Student: One cysteine at this site stands out, sitting in a loop with a second cysteine right beside it. It belongs to a DUF3299 domain-containing protein from Verrucomicrobiota, our target.

The target sequence is: MNTHLTFRKIALLLALGFQVAVMNGQAPAPVDLTPKKIVVDGKEMFQLGFDKLSSFTYTLVDAGTGATPEEIEAHLKKDPVPAWVHLYDNQRVMLTGYMMPLQIENGRSKKFVMMRDVNTCCYGAVPNMNDYLVVTMAGEGIEVVQDVPVDLVGVFHIDHRYEGGYVVSLFAMTGEKFLGPRK

The starting nanobody is: QVQLQESGGGLVQAGGSLRLSCATSTHTLSRYNMAWFRQAPGKEREFVAVLNWIDGTTDYANSVKNRFTISRDNAKNTVYLQMNSLKPEDTAVYYCAATRNRLRGYLRLIYDNWGQGTQVTVSS

Tutor: Residues are numbered sequentially along each chain, not by an antibody scheme. All structures and outcomes here are computed, and no experiment backs them.

Student: Trial 1 is L107Q, in the binder's CDR3. Does it compromise predicted binding relative to the start?

Tutor: Yes, severely. Leu107 rests against the target's Val168, and with glutamine no reliable complex emerges. A polar amide probably suits that greasy strand residue poorly.

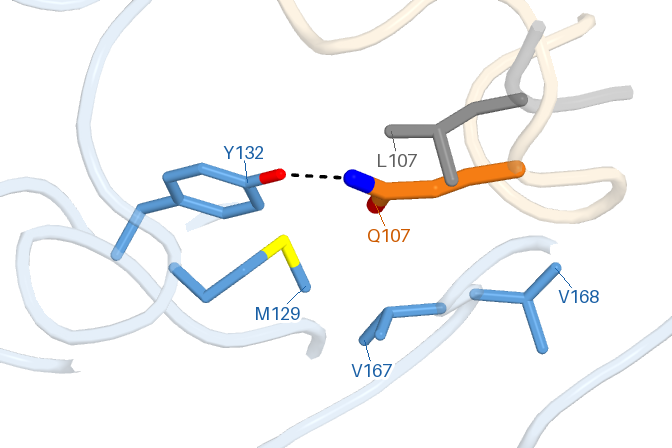
L107Q near target Tyr132, Val167 and Val168, with the old side chain gray, the new one orange and target residues blue. In every panel, a dashed line is a polar contact in that particular model; a bond that most other predictions lack is treated as absent in the text.

Student: Does L109F, also in CDR3, impair binding in trial 2?

Tutor: No, predicted binding is left about the same. Leucine touches the target's Leu102, and the larger ring reaches Val134 too. Meanwhile, framework Lys65 loses its hydrogen bond to the backbone of target Ala63, perhaps offsetting the gain. The starting design stays.

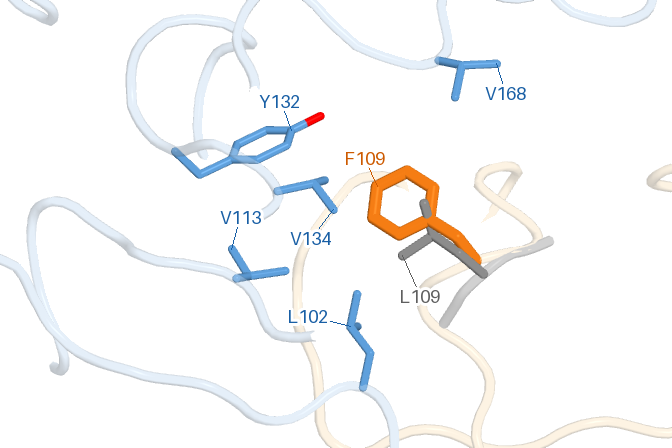
L109F with target Leu102, Val113 and Val134.

Student: Trial 3 combines I54F in CDR2 with L103I and Y106G in CDR3. Can it out-bind the start?

Tutor: No, it is predicted to fall far short. Originally, Ile54 meets target Gly124, Leu103 nestles among target Met100, Val113, Pro127 and Tyr132, and Tyr106 lies against target Tyr166 while hydrogen bonding to Val167's backbone. The variant has no dependable placement, and the blame can't be divided.

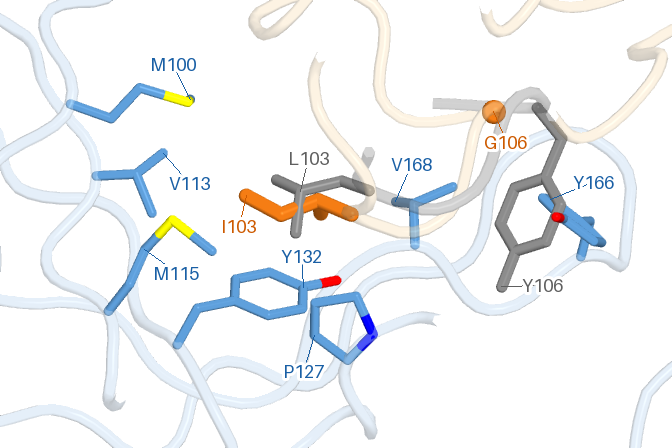
L103I and Y106G with target Met100, Pro127, Tyr132 and Tyr166.

Student: Does N101R, in CDR3, compromise binding in trial 4?

Tutor: No, it's a predicted improvement, and becomes the best design so far. Asparagine touches only the target's Met100. Arginine adds Leu102 and hydrogen bonds to the backbone of target Pro101 and Leu102. Its length and hydrogen bond donors seem to suit this strand edge, though binder Trp53 lets go of target Cys121, and binder Arg102 of Pro127.

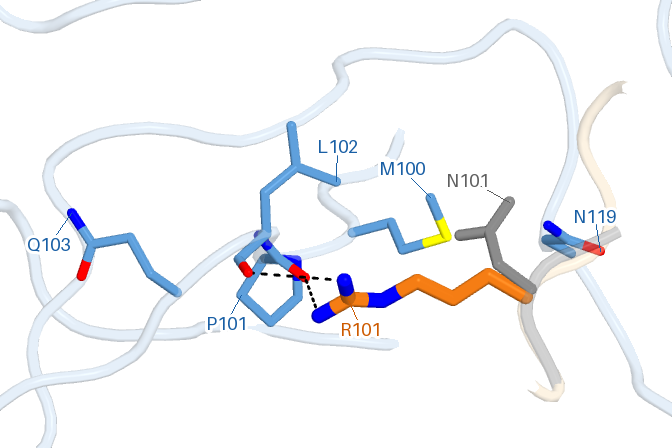
N101R with target Met100, Pro101 and Leu102.

Student: Trial 5 brings D59H in CDR2, plus R101K and R102I. Is binding impaired?

Tutor: Yes, heavily, in the prediction. His59 touches target Tyr166 as aspartate does. Lys101 keeps arginine's packing but not its backbone hydrogen bonds, and Ile102 stays beside target Asn119 but loses the bond to Thr120's backbone. Binder Tyr106 also gives up a hydrogen bond to target Asp62. Those polar losses may matter, but no single substitution is isolated.

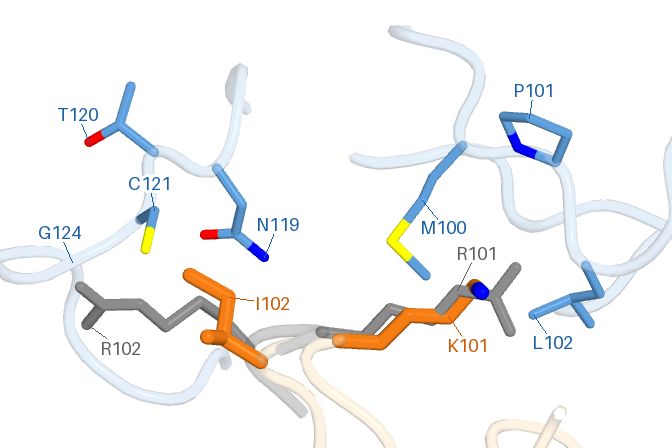
R102I and R101K with target Pro101, Leu102, Asn119 and Thr120.

Student: Trial 6 returns to L109F, now alongside Arg101. Can it out-bind the best design so far?

Tutor: Yes, the prediction says it can, and Phe109 is carried forward. The ring again extends from target Leu102 to Val134, this time with no loss elsewhere. Covering more hydrophobic surface plausibly helps, but the earlier tie suggests the benefit depends on the surrounding design.

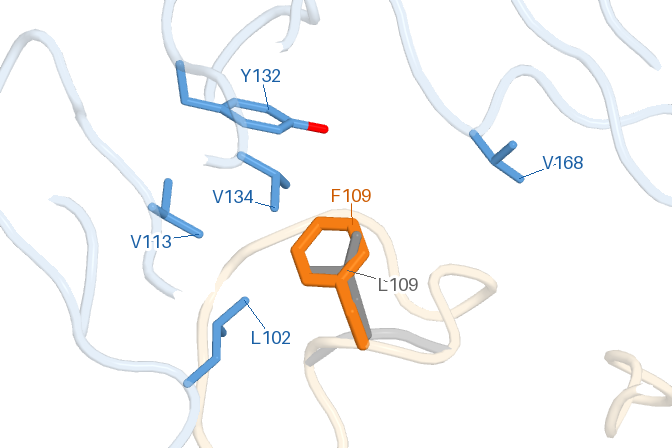
L109F with target Leu102, Tyr132 and Val134.

Student: Does R104V, in CDR3, compromise binding in trial 7?

Tutor: Yes, the predicted loss is large. Arginine lies against the target's Val126, which valine only grazes. The binder shifts, and its Arg102 leaves the target's paired Cys121 and Cys122. A short, branched side chain apparently lacks the reach needed here.

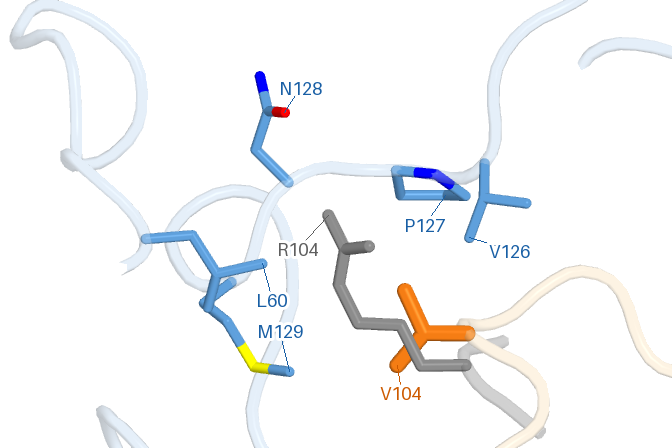
R104V with target Leu60, Val126 and Met129.

Student: Does L107V impair binding in trial 8?

Tutor: Yes, modelled binding is badly impaired. Valine still touches target Val168, as leucine does, while binder Arg104 slips off target Val126. The contacts don't really explain so large a drop, but being hydrophobic is evidently not enough.

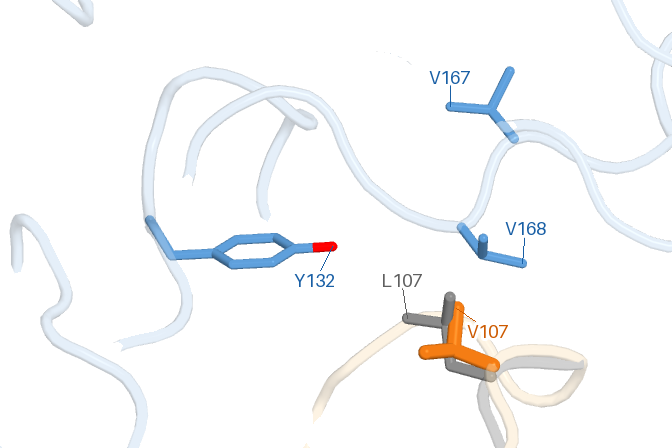
L107V with target Tyr132, Val167 and Val168.

Student: Can I54S, R104V and Y106I together, in trial 9, out-bind the best design so far?

Tutor: No, they fall far short, with no credible pose predicted. Beforehand, Ile54 only skims target Gly124, Arg104 meets target Val126, and Tyr106 spans target Tyr166 through Val168, hydrogen bonding to Asp62 and Val167's backbone. R104V is damaging alone, so the other two can't be judged.

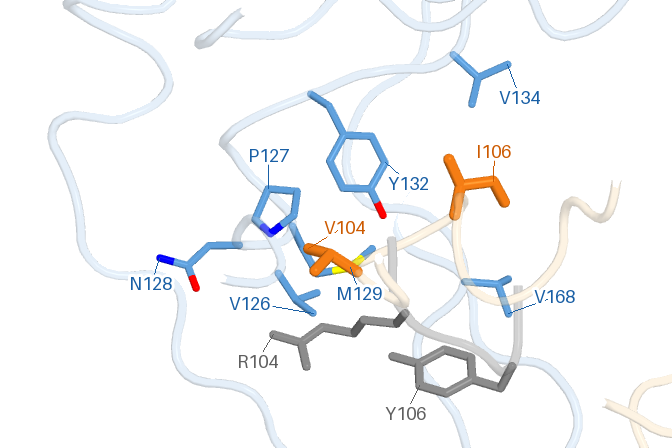
Y106I and R104V, laid onto the earlier design's pose, with target Val126, Tyr132 and Val168.

Student: Trial 10 combines I54V, R101L and Y106G. Do they compromise binding?

Tutor: Yes, greatly, by the computation. Val54 picks up target Cys122, but Leu101 keeps only target Met100, losing Leu102 and the backbone bond to Pro101. Gly106 holds none of tyrosine's contacts. The binder shifts, and its Asp59, Arg102 and Arg104 lose contacts too. Removing two anchors at once could explain that.

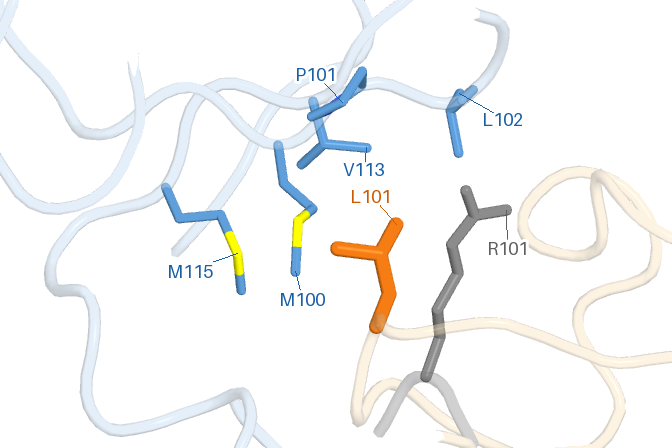
R101L with target Met100, Pro101 and Leu102.

Student: Does Y106S alone impair binding in trial 11?

Tutor: Yes, predicted binding drops steeply. Serine makes no lasting contact, and the binder adopts a different pose. Although it keeps a hydroxyl, it is probably too small and polar to cover the target strand around Tyr166.

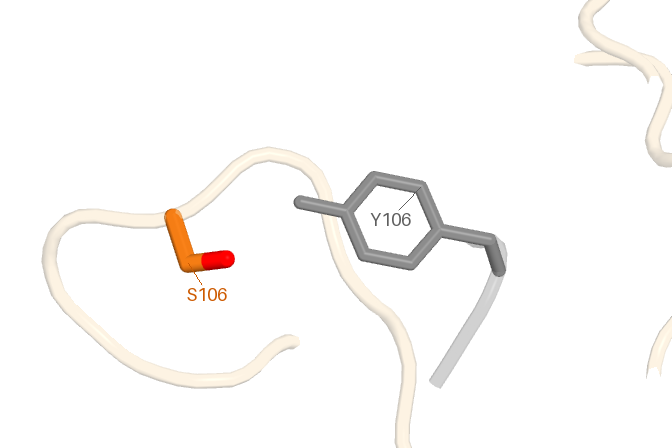
Y106S, with the old binder laid onto the new pose and no target residue near enough to draw.

Student: Trial 12 has R101P, R102M and L103F. Can that out-bind the best design so far?

Tutor: No, it is predicted to fall well short, with no trustworthy complex. At stake are Arg101's bond to target Pro101, Arg102's bonds to the backbone of target Cys122 and Gly124, and Leu103's packing against target Met100, Pro127 and Tyr132. Neither proline nor methionine can donate such bonds from its side chain, but the three effects are inseparable.

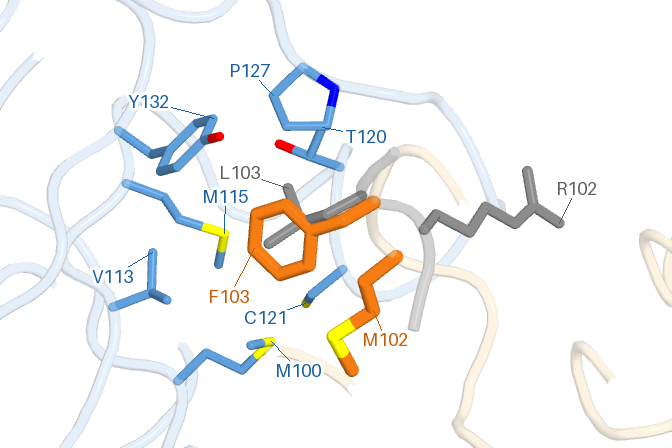
L103F and R102M with target Met100, Cys121, Pro127 and Tyr132.

Student: Does F109P compromise binding in trial 13?

Tutor: Yes, drastically, in the model. Phenylalanine covers target Leu102 and Val134, whereas proline yields no convincing pose. It removes the aromatic ring and restricts the backbone, and either could upset CDR3.

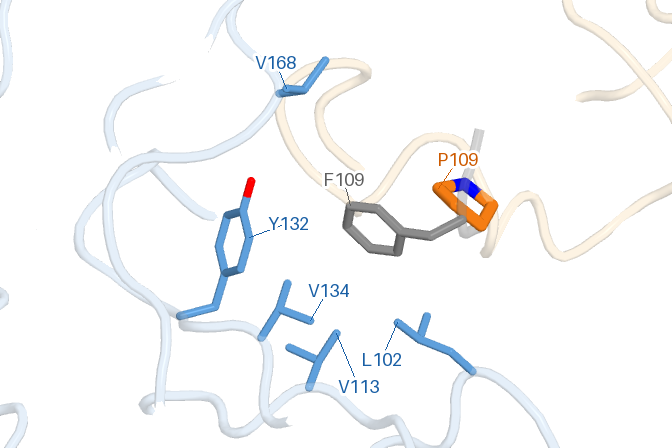
F109P with target Leu102, Val113 and Val134.

Student: Does R102T impair binding in trial 14?

Tutor: Yes, sharply, and no reliable arrangement is predicted. Arginine runs along target Cys121, Cys122 and Tyr123, hydrogen bonding to that loop's backbone. Threonine can hydrogen bond too, but is presumably too short to do this job.

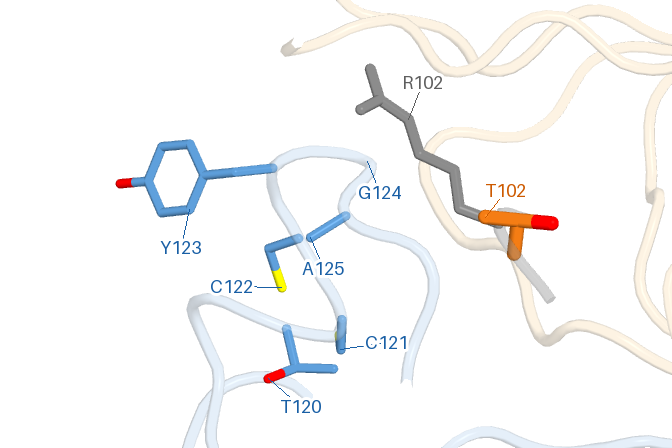
R102T with target Cys121, Cys122, Tyr123 and Gly124.

Student: Can L103A, in trial 15, out-bind the best design so far?

Tutor: No, it falls far short in the prediction. Leucine sits among target Met100, Pro127 and Tyr132, while alanine merely brushes Val126 and Pro127. Binder Arg104 and Phe109 find new contacts, but binder Tyr106 loses target Val167. A methyl group likely leaves this hydrophobic hollow underfilled.

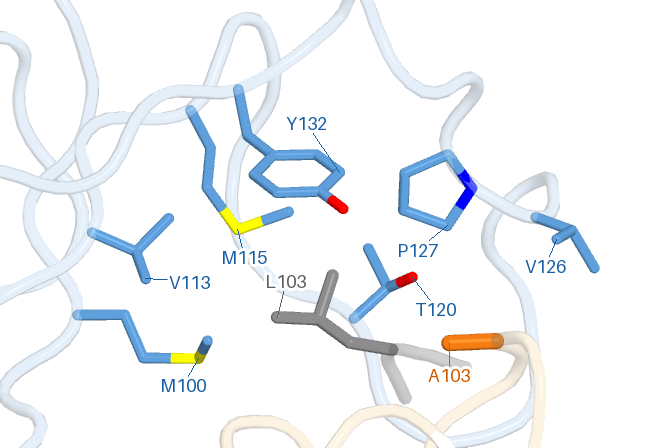
L103A with target Met100, Val126, Pro127 and Tyr132.

Student: Trial 16 combines I54S, L103F and Y106V. Do they compromise binding?

Tutor: No, predicted binding improves, and all three are carried forward. Ser54 gives up a marginal touch on target Gly124. Phe103 keeps leucine's partners and adds target Met115, plausibly filling the hollow better. Val106 retains only target Tyr166.

Around them, binder Arg104 leaves target Val126 for Leu60 and a salt bridge with Asp62, formerly Tyr106's partner. Binder Asp59 gains a hydrogen bond to target Tyr166, while binder Arg101 loses target Leu102. The credit belongs to the combination, since I54S and L103F each also appear in much poorer variants.

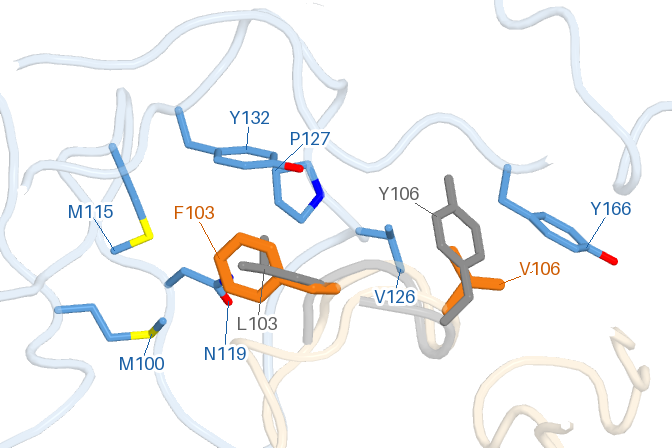
L103F and Y106V with target Met100, Met115, Tyr132 and Tyr166.

Student: Does R100I, in CDR3, impair binding in trial 17?

Tutor: Yes, severely, according to the prediction. Arginine leans on target Cys121, and isoleucine gives no dependable pose. That contact alone hardly explains it, so arginine may also support the loop's shape.

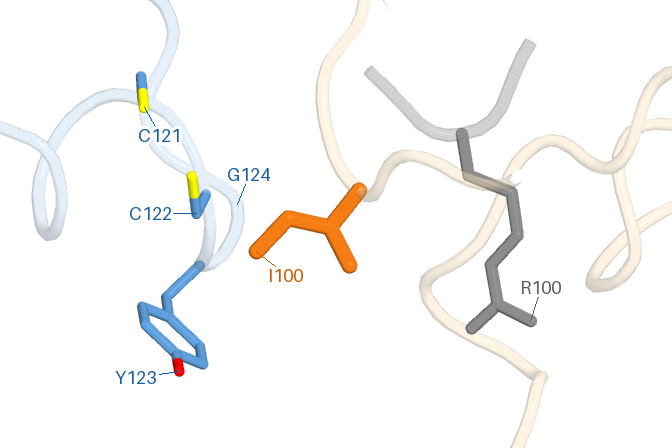
R100I with target Cys121, Cys122 and Tyr123.

Student: Which design is best overall?

Tutor: The one from trial 16, carrying I54S, N101R, L103F, Y106V and L109F. Its interface is confidently modelled, and it is predicted to bind far better than the start.

Its sequence is: QVQLQESGGGLVQAGGSLRLSCATSTHTLSRYNMAWFRQAPGKEREFVAVLNWSDGTTDYANSVKNRFTISRDNAKNTVYLQMNSLKPEDTAVYYCAATRRRFRGVLRFIYDNWGQGTQVTVSS

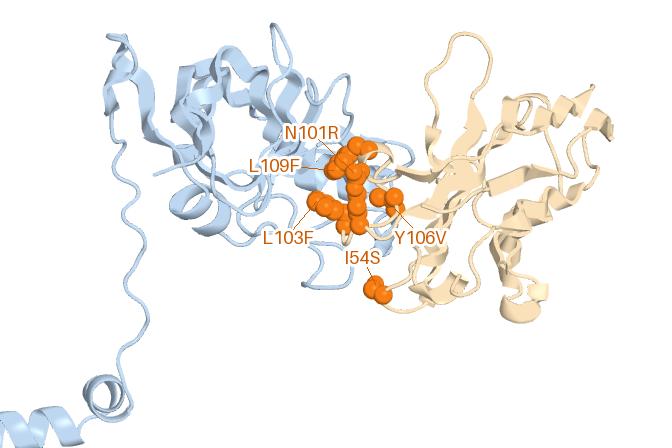
The final complex, with the target pale blue, the binder pale orange and side chains that differ from the start as orange spheres.

Student: So what does this target want from a binder?

Tutor: The predictions favor a CDR3 that pairs hydrophobic bulk with long arginines. Binder Phe103 fills the hollow of target Met100, Met115, Pro127 and Tyr132, and binder Phe109 covers target Leu102, Val113, Tyr132 and Val134. Position 107 favors leucine, against target Val168, over valine or glutamine.

Among the binder's arginines, Arg100 and Arg102 meet the target's cysteine loop, Arg101 bonds to the backbone of target Pro101, and Arg104 pairs with target Asp62. Binder Arg108 pairs with target Glu163, though no trial tests it. The target's Tyr166 is held by binder Phe47, Asp59, Tyr60 and position 106, where tyrosine serves, as does valine in the final combination.

The predictions argue against shortening the arginines at 100, 102 and 104, and against alanine at 103, serine at 106 or proline at 109.